Antibody Fv variants against a PRC-barrel domain-containing protein

Target, a PRC-barrel domain-containing protein (possibly a single domain of it): MSDNIWGYQETSGHAAGADLIGYKVEATDGHIGKVDKHSDEVDSAYLVVDTGVWIFGKHVLLPAGTVQSIDADEQKIFVNLTKEQIKESPEFDKDKHVGDTGYHQQVGEYYNRNRSA

Starting Fv, with the heavy chain (HC) and light chain (LC) each numbered sequentially: VH: EVQLQESGPSLVKPSQTLSLTCSVTGDSITSDIWSWIRKFPGNKLEYMGYINYDGSTYYHPSLKSRISITRDTSKNQYYLQLNSVTTEDTATYYCARIYEEYWGQGTSVTVSS VL: DIVLTQSPATLSVTPGDSVSLSCRASQSVGGFIHWYQQKSHESPRLLIKYDDELNSGIPSRFSGSGSGTDFTLSINSVETEDFGMYFCQQAKYLNQTFGGGTKLEIK

Predicted complex (target, then binder):
């Protein structure tokens, strides 16, 4: 795959400098949570999503390349992943894994293998 | 369409174990969070606990010594056991999938000697 | 436990009135508040999910708003079918809780 999973696709509608905190995040098969924080850093862009009780009160990290589209009017982000694919991703510890190169490589490899169709 | 149906006894004696079954159709019980909720006389709702995608559970702290939620994925059923019941456990018991319009019809349970 | 305090406990209105029901949380639960209606002898019915998203099949006279700790369910022009109990629920934390409910009744 020649895509950089750590960058927004041109078709996503991502606007540079947009504040995505609080946007609802939707998988192909349902709601997964809301954006708690995000980074637009070159080659390392991602969302941190608060899932509430869905993954036992944990957060997940989604590389920007998993974003299919952003709807600023509805404040929703659609990802090209199923809830199961997100649930099975490498467990994210928001206190240790933000900025952790090893975790980013692990999660990037996971989503490169396991994207929805 | 997802459907949930509670089954079990409507009358249980004090100190016995209340056992209920939730039968789920239209969805796999490994795909979401499935809960037991009860409504006391006087319209107070309580989450009793739930079972997650991977079979791990969470229980309300006040019930933790008495409650067990288990599942049989081959039957697409999950279960409530509540030990050592008292008259304070008299309630309508619901099974439900969280965040959606998928609640069972409820089953009334009376704890009485 | 996160306490959800609903007020008023009872709200008496005439059909056609517009009303607001309050749910206040003891801690921030924004993004994870759901609202249910329960009529006598029925199971709860999900009206609003994730603070402000109208559930499929629910009339547009229902709406949700709020953030952080303060949340509101609004009903524009109450209809006779709307009378019953209304509960808020938080699903941010594993120990999920319901509010004590507001009874909407005919005046």
């Amino acid at each position: 795959m020649s895509d950089n999973i750590w960058g927004y696709q041109e078709t996503s509608g991502h606007a540079a400098g947009a504040d995505l905190i609080g946007y609802k995040v939707e998988a192909t098969d349902g709601h997964i949570g809301k954006v708690d924080k995000h980074s637009d850093e070159v080659d390392s862009a991602y969302l941190v999503v608060d899932t509430g009780v869905w993954i036992f009160g944990k957060h997940v990290l989604l590389p920007a390349g998993t974003v299919q589209s952003i709807d600023a009017d509805e404040q929703k982000i659609f990802v090209n992943l199923t809830k199961e694919q997100i649930k099975e991703s490498p467990e994210f510890d928001k206190d240790k894994h933000v900025g952790d190169t090893g975790y980013h490589q692990q999660v990037g490899e996971y989503y490169n293998r396991n994207r929805s169709a | 369409e997802v459907q949930l149906q509670e089954s079990g006894p409507s009358l249980v004696k004090p100190s016995q174990t209340l056992s209920l079954t939730c039968s789920v159709t239209g969805d796999s019980i490994t795909s979401d969070i499935w809960s037991w909720i009860r409504k006391f006389p006087g319209n107070k709702l309580e989450y009793m606990g739930y079972i997650n995608y991977d079979g791990s559970t969470y229980y309300h702290p006040s019930l933790k010594s008495r409650i067990s939620i288990t599942r049989d994925t081959s039957k697409n059923q999950y279960y409530l056991q509540l030990n050592s019941v008292t008259t304070e456990d008299t309630a309508t018991y619901y099974c439900a999938r969280i965040y959606e319009e998928y609640w069972g019809q409820g089953t009334s349970v009376t704890v009485s000697s | 436990d996160i306490v959800l305090t609903q007020s008023p406990a009872t709200l008496s209105v005439t059909p056609g009135d517009s009303v607001s029901l309050s749910c206040r949380a003891s801690q921030s639960v924004g993004g994870f508040i759901h609202w249910y209606q329960q009529k006598s002898h029925e199971s709860p019915r999900l009206l609003i999910k994730y603070d402000d998203e109208l559930n499929s099949g629910i009339p547009s006279r229902f709406s949700g708003s709020g953030s952080g700790t303060d949340f509101t369910l609004s009903i524009n022009s109450v209809e006779t079918e709307d009378f019953g109990m209304y509960f808020c629920q938080q699903a941010k934390y594993l120990n999920q809780t319901f509010g004590g409910g507001t009874k909407l009744e005919i005046k």

All structures and binding effects here are computed predictions, not measurements.

Variant 1. HC Ser56Gly and LC Tyr50Ser, when placed in the starting design, shift predicted binding unfavorably. LC Tyr50, in CDR-L2, rests against target His31 and hydrogen-bonds through its backbone to target Lys24, while HC Ser56, in CDR-H2, only grazes target Phe56. The variant cannot be placed on the target with confidence, so its contacts are unknown. Losing the tyrosine ring seems the likelier cause, though glycine could also loosen CDR-H2.

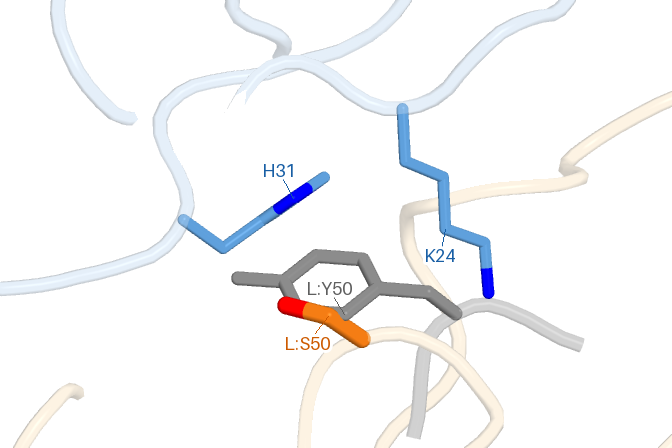
LC Tyr50Ser beside target Lys24 and His31, with the old side chain in gray, the new one in orange and target residues in blue. Only one of the repeated predictions is pictured each time, with dashes for its possible hydrogen bonds; the text counts only contacts that most of the models share.

Variant 2. For HC Thr57Ile with LC Phe32Val, the predicted call is much reduced binding. LC Phe32, in CDR-L1, lies across target Lys34, Asp50, Thr51 and Gly52, whereas HC Thr57 merely brushes target Phe56. No reliable pose emerges. Valine is hydrophobic but short and branched, and probably cannot cover the patch that a flat ring does, although the HC edit may contribute.

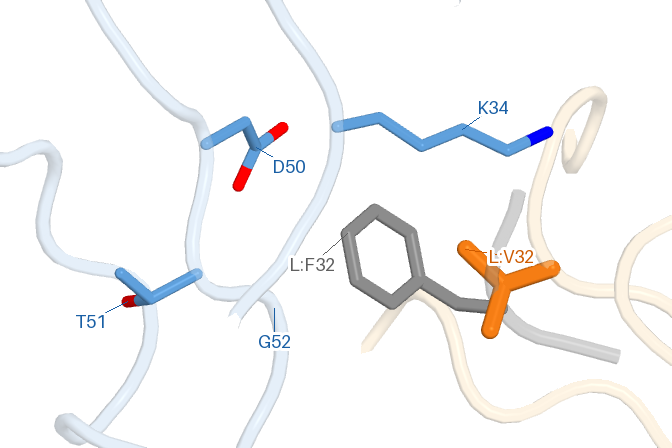
LC Phe32Val with target Lys34, Asp50, Thr51 and Gly52.

Variant 3. According to the prediction, the LC Tyr50Leu variant binds the target worse than the running best, which is still the starting design. Its pose is uncertain, but this time a single edit is responsible. Leucine retains a backbone that could bond to target Lys24 and supplies hydrophobic bulk, yet that is not enough. The inference is that the site beside target His31 prefers tyrosine's aromatic ring, perhaps together with its hydroxyl.

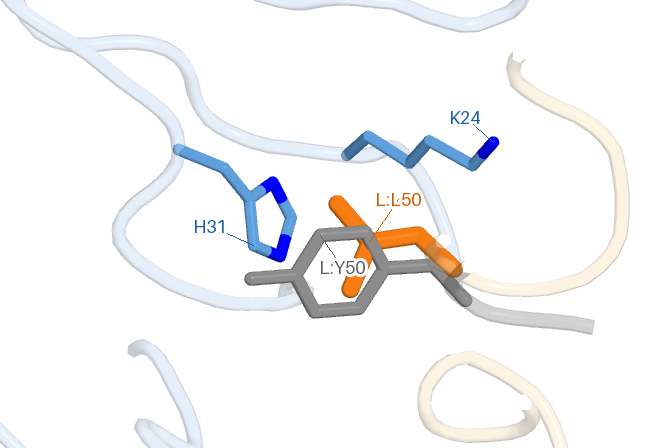
LC Tyr50Leu next to target Lys24 and His31.

Variant 4. The variant with LC Tyr50Pro and LC Leu94Tyr probably binds worse, going by the model. Proline removes the ring that meets target His31 and constrains the backbone that bonds to target Lys24. In CDR-L3, a larger side chain replaces the leucine that sits against target Phe56. The pose is unresolved, and since losing LC Tyr50 can be costly by itself, the result says little about LC Tyr94.

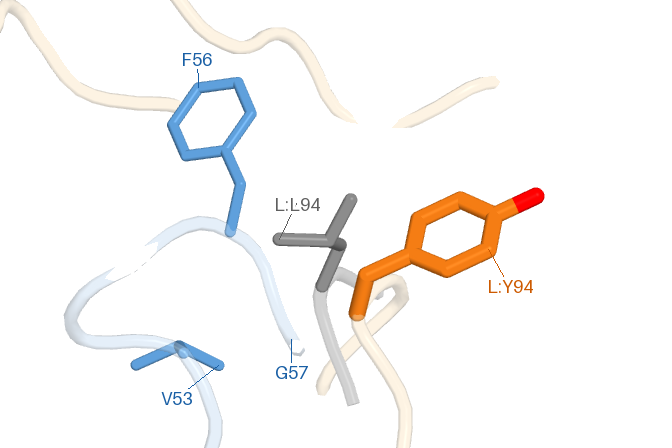
LC Leu94Tyr, with the variant laid onto the earlier design's pose, near target Val53, Phe56 and Gly57.

Variant 5. HC Tyr53Leu, HC Thr57Asp and LC Gly30Tyr together move predicted binding in the unfavorable direction. HC Tyr53, in CDR-H2, leans on target Lys87, a helix residue whose long aliphatic stem suits an aromatic face. HC Thr57 and LC Gly30 make only glancing contact, with target Phe56 and Lys34 respectively. With no dependable pose, the lost ring, the added charge and the new bulk in CDR-L1 all remain possible causes.

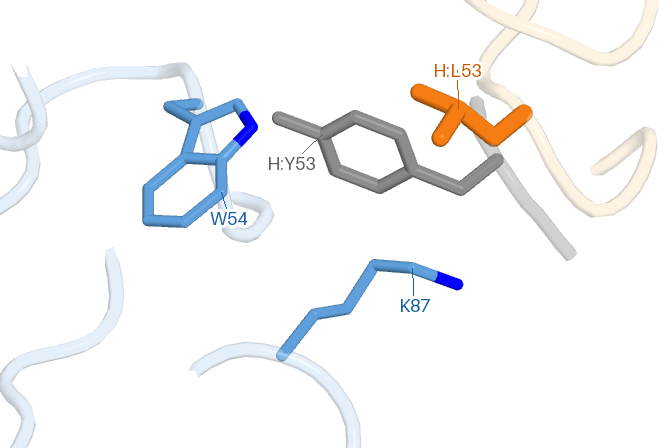
HC Tyr53Leu with target Trp54 and Lys87.

Variant 6. The predicted call for HC Thr57Lys, HC Tyr99Leu and LC Leu94Met is essentially no change in binding. LC Met94 takes over leucine's contact with target Phe56, as befits another flexible hydrophobic side chain. HC Thr57 and HC Tyr99, the latter in CDR-H3, only skim target Phe56 and Trp54 respectively, and their replacements make no lasting contact. Little seems to be gained or lost, and the edits are not kept.

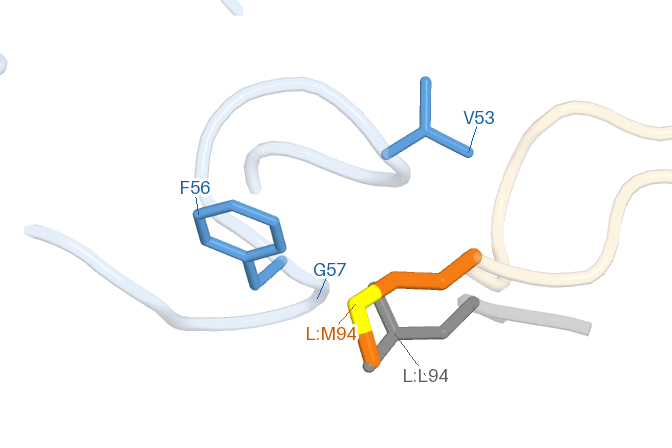
LC Leu94Met among target Val53, Phe56 and Gly57.

Variant 7. In the prediction, the variant with HC Tyr53Trp and LC Tyr93His binds better than the running best. HC Trp53 keeps tyrosine's contact with target Lys87 and also reaches target Trp54, so the larger indole spans a helix and a loop. LC residue 93 just grazes target Val53 both before and after. The added packing makes tryptophan the more plausible source of the gain, though neither edit is tested alone. Both are carried into the new running best.

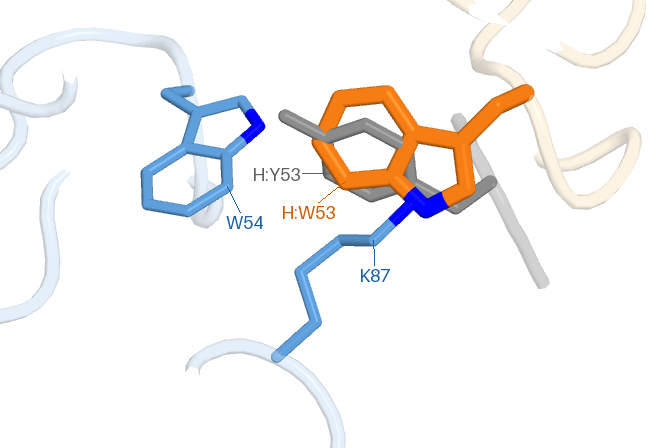
HC Tyr53Trp alongside target Trp54 and Lys87.

Variant 8. The variant with LC Tyr50Gln and LC Leu94Tyr probably binds far worse, as modelled. In the running best, LC Leu94 touches both target Val53 and Phe56, and LC Tyr50 still meets target Lys24 and His31. The variant has no trustworthy pose. Glutamine can form hydrogen bonds but offers no aromatic face, which fits the earlier losses at LC position 50. The effect of LC Tyr94 again cannot be separated out.

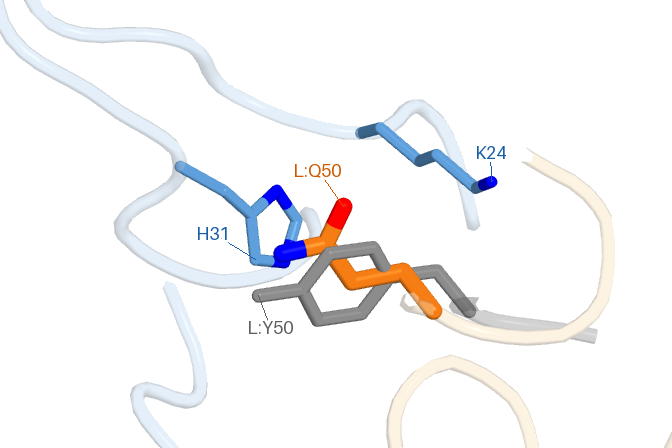
LC Tyr50Gln near target Lys24 and His31.

Variant 9. LC Phe32Gln and LC Lys92His, when placed in the running best, shift predicted binding sharply for the worse. Both positions engage target Asp50: LC Phe32 covers it along with target Lys34, Thr51 and Gly52, and LC Lys92 forms a salt bridge with it. Glutamine lacks the broad nonpolar face, and histidine is shorter than lysine and mostly uncharged. Either change could explain why the model no longer settles on a pose.

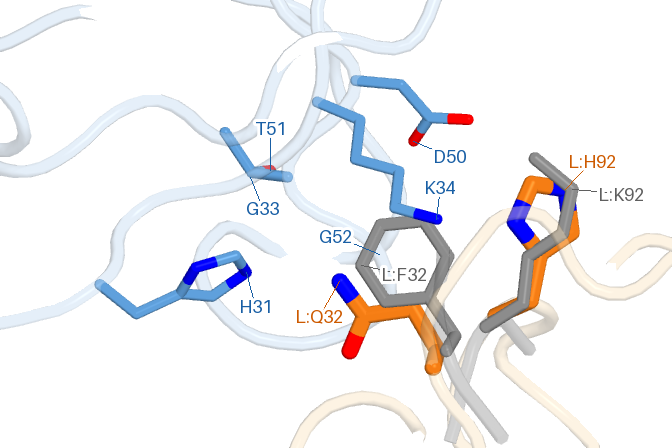
LC Phe32Gln and LC Lys92His with target His31, Gly33, Lys34, Asp50, Thr51 and Gly52.

Variant 10. For LC Gly31Ser with LC His93Tyr, the predicted call is greatly reduced binding. LC Gly31 and LC His93 make only marginal contact, with target Lys34 and Val53 respectively, and the variant's pose is uncertain, so contacts do not explain the drop. Tyrosine at LC 93 simply restores the starting residue. That casts some suspicion on the serine, since glycine may permit a backbone shape that positions neighboring LC Phe32.

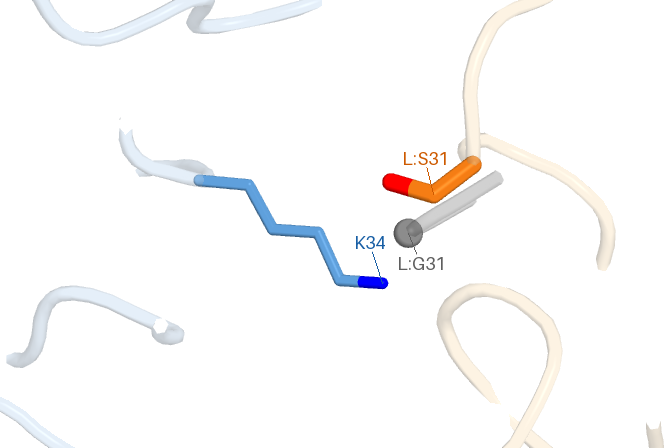
LC Gly31Ser beside target Lys34.

Variant 11. According to the prediction, the variant with HC Tyr50Asp, LC Asp52Glu and LC Leu94Thr binds far worse than the running best. HC Tyr50 lightly touches target Val53 and Phe56, and LC Leu94 sits firmly against the same pair. Aspartate and threonine would make the surface facing this hydrophobic loop smaller and more polar. LC Glu52 keeps the charge that pairs with target Lys24 but changes its reach. No clear pose is found, and no single edit can be blamed.

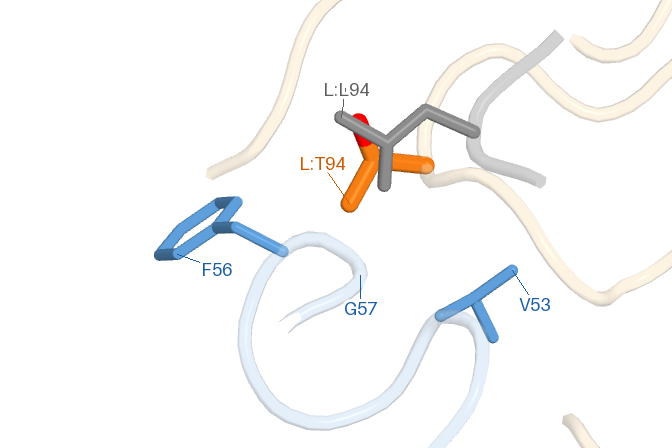
LC Leu94Thr with target Val53, Phe56 and Gly57.

Variant 12. The variant with LC Phe32Ile and LC Asp52Thr is expected to bind much worse. Isoleucine removes the ring lying over target Lys34 and Asp50 to Gly52, and threonine removes a carboxylate that pairs with target Lys24. The model offers no firm placement. Valine, glutamine and isoleucine at LC 32 all accompany large losses, which suggests a need for the ring, although each comes with a second edit.

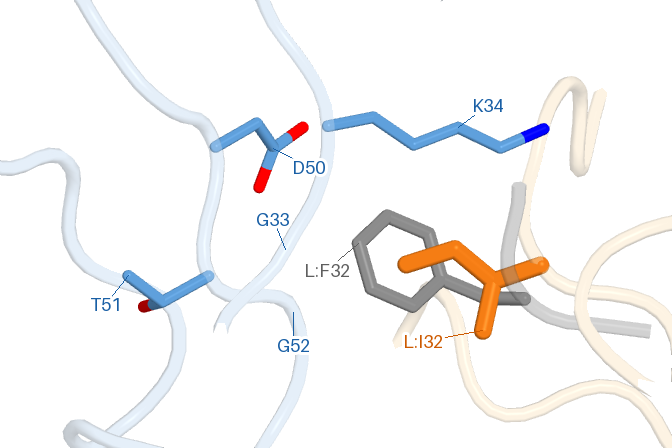
LC Phe32Ile against target Gly33, Lys34, Asp50, Thr51 and Gly52.

Variant 13. HC Asn52Phe, HC Tyr99Asp and LC Leu94Tyr leave predicted binding about where it is. HC Phe52 makes no stable contact, whereas asparagine grazes target Trp54 and Phe56. HC residue 99 moves from target Val53 to Trp54, and LC residue 94 keeps target Val53 while trading Phe56 for Gly57. Target Trp54 also gains packing from HC Glu100 and LC His34 and a hydrogen bond from the HC Ile98 backbone, but loses HC Ile33 and HC Trp53. LC Glu53 stops packing against target Lys24. The gains and losses appear to cancel, and the edits are not kept. LC Tyr94 is tolerated in this setting, which points back to LC position 50 in variants 4 and 8.

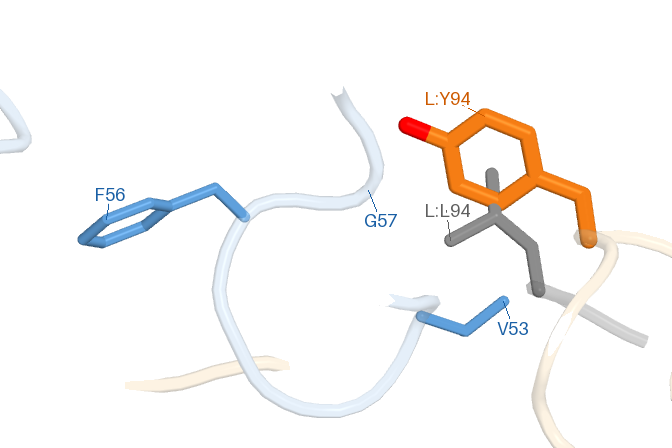
LC Leu94Tyr next to target Val53, Phe56 and Gly57.

Variant 14. The predicted call for HC Asp32Glu, HC Ser56Lys and LC Glu53Asp is enhanced binding. In the running best, HC Asp32 in CDR-H1 hardly reaches target Lys83, despite pairing with it in the starting design, and the longer glutamate restores that salt bridge. HC Lys56 lies against target Phe56, as serine does in the running best. LC Asp53 keeps its packing and salt bridge with target Lys24 and remains near the like-charged target Glu26, but loses the bridge to target Lys76. HC Tyr99 also comes away from target Val53. The restored bridge is a plausible but unisolated cause of the gain, and all three edits are carried forward.

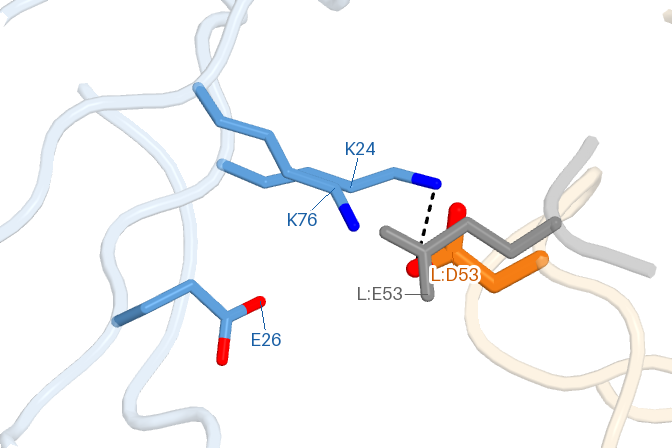
LC Glu53Asp with target Lys24, Glu26 and Lys76.

Variant 15. According to the prediction, the HC Ser31Asn variant binds about as well as the running best. Serine at this CDR-H1 position only brushes target Lys87, and asparagine holds no consistent contact. Exchanging small polar side chains at the rim of the interface seems to matter little, and serine stays.

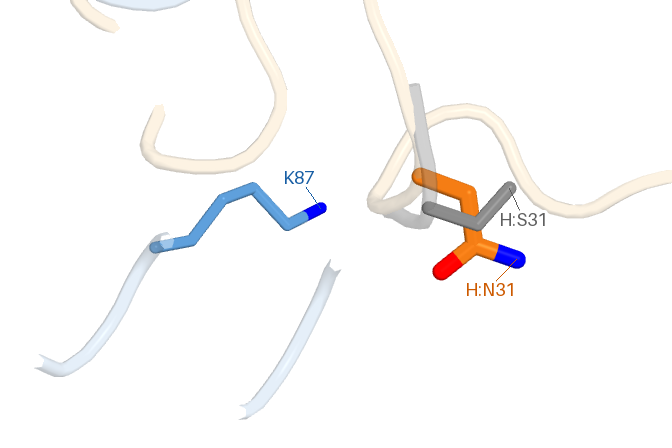
HC Ser31Asn near target Lys87.

Variant 16. The variant with HC Glu32Leu and LC Tyr50Gly probably binds far worse, by the computed result. Leucine cannot form the salt bridge with target Lys83, and glycine removes the whole side chain that rests on target Lys24 and His31. The pose becomes uncertain. Each chain gives up an established contact, so both edits may contribute.

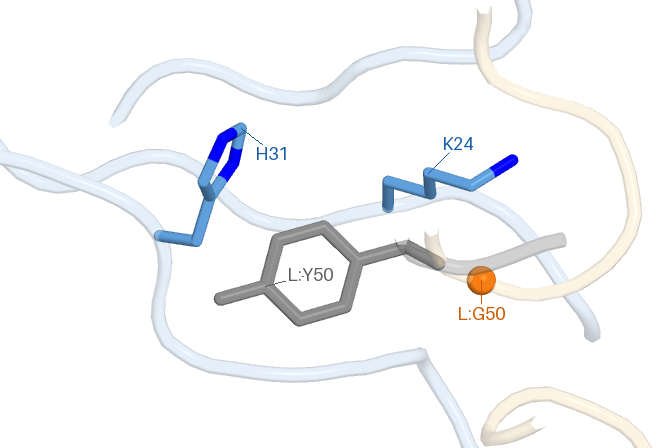
LC Tyr50Gly beside target Lys24 and His31.

Variant 17. HC Asn52Tyr, when placed in the running best, shifts predicted binding favorably. Like asparagine, the tyrosine packs against target Phe56, but it also hydrogen-bonds to the backbone of target Val53 and Phe56. Nearby, HC Trp53 gains contact with target Ile55, while HC Tyr50 loses target Phe56. The gain belongs to this one edit and probably reflects the hydroxyl reaching the loop's main chain. Phenylalanine, which lacks that group, finds no stable contact in variant 13, albeit alongside other edits. HC Tyr52 is kept.

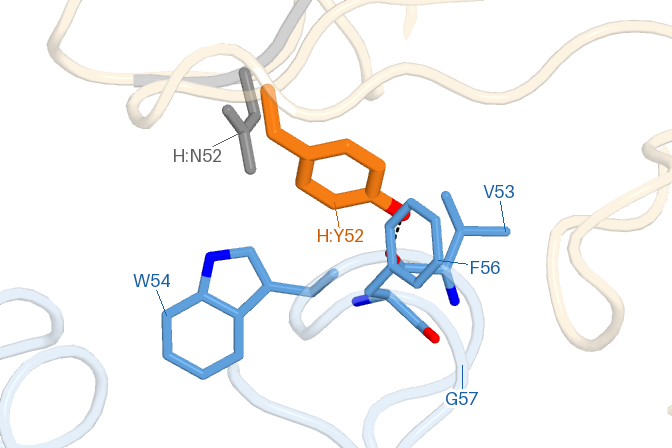
HC Asn52Tyr with target Val53, Trp54, Phe56 and Gly57.

Variant 17 is the best design overall, with a confidently modelled interface and far better predicted binding than the start. It carries HC Asp32Glu, Asn52Tyr, Tyr53Trp and Ser56Lys, together with LC Glu53Asp and Tyr93His.

Final sequence: VH: EVQLQESGPSLVKPSQTLSLTCSVTGDSITSEIWSWIRKFPGNKLEYMGYIYWDGKTYYHPSLKSRISITRDTSKNQYYLQLNSVTTEDTATYYCARIYEEYWGQGTSVTVSS VL: DIVLTQSPATLSVTPGDSVSLSCRASQSVGGFIHWYQQKSHESPRLLIKYDDDLNSGIPSRFSGSGSGTDFTLSINSVETEDFGMYFCQQAKHLNQTFGGGTKLEIK

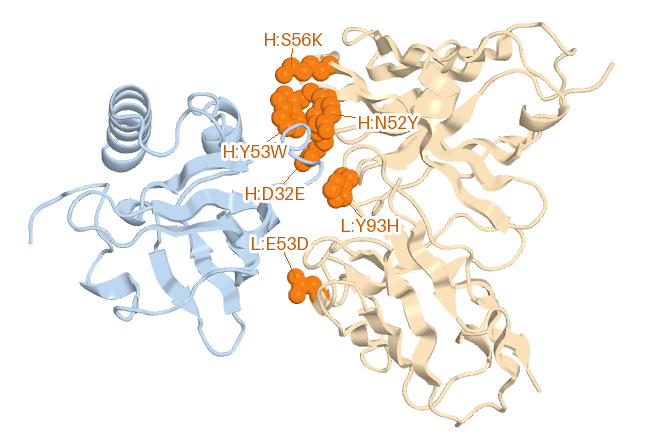
The whole final complex, with the target in pale blue, the binder in pale orange and the side chains that differ from the start as orange spheres.

The predictions favor a binder that surrounds the target's hydrophobic loop, Val53 to Phe56, with nonpolar surface and also bonds to its backbone. HC Tyr52 does both, and the LC Ala91 backbone bonds to that of target Val53. HC Trp53 supplies a large aromatic face spanning target Trp54, Ile55 and Lys87. HC Ile33, Tyr50, Lys56, Tyr58 and Ile98 and LC Leu94 and Gln96 complete the packing. LC 94 appears to accept other sizeable hydrophobic side chains, while HC 31, 57 and 99 look comparatively permissive.

Beside that loop, the predictions favor aromatic rings at LC 50, against target Lys24 and His31, and at LC 32, over target Lys34 and Asp50 to Gly52. They also favor complementary charges: HC Glu32 for target Lys83, LC Asp52 and Asp53 for target Lys24, and LC Lys92 for target Asp50. In the final model LC Asp53 reaches target Lys76 as well, and like charges persist between LC Asp53 and target Glu26 and between LC Lys92 and target Lys34.

The clearest thing to avoid is a non-aromatic replacement for LC Tyr50. On evidence from combined edits only, the predictions also disfavor replacing LC Phe32 or LC Gly31, removing the salt-bridging charges, and presenting small polar or acidic side chains to target Val53 and Phe56.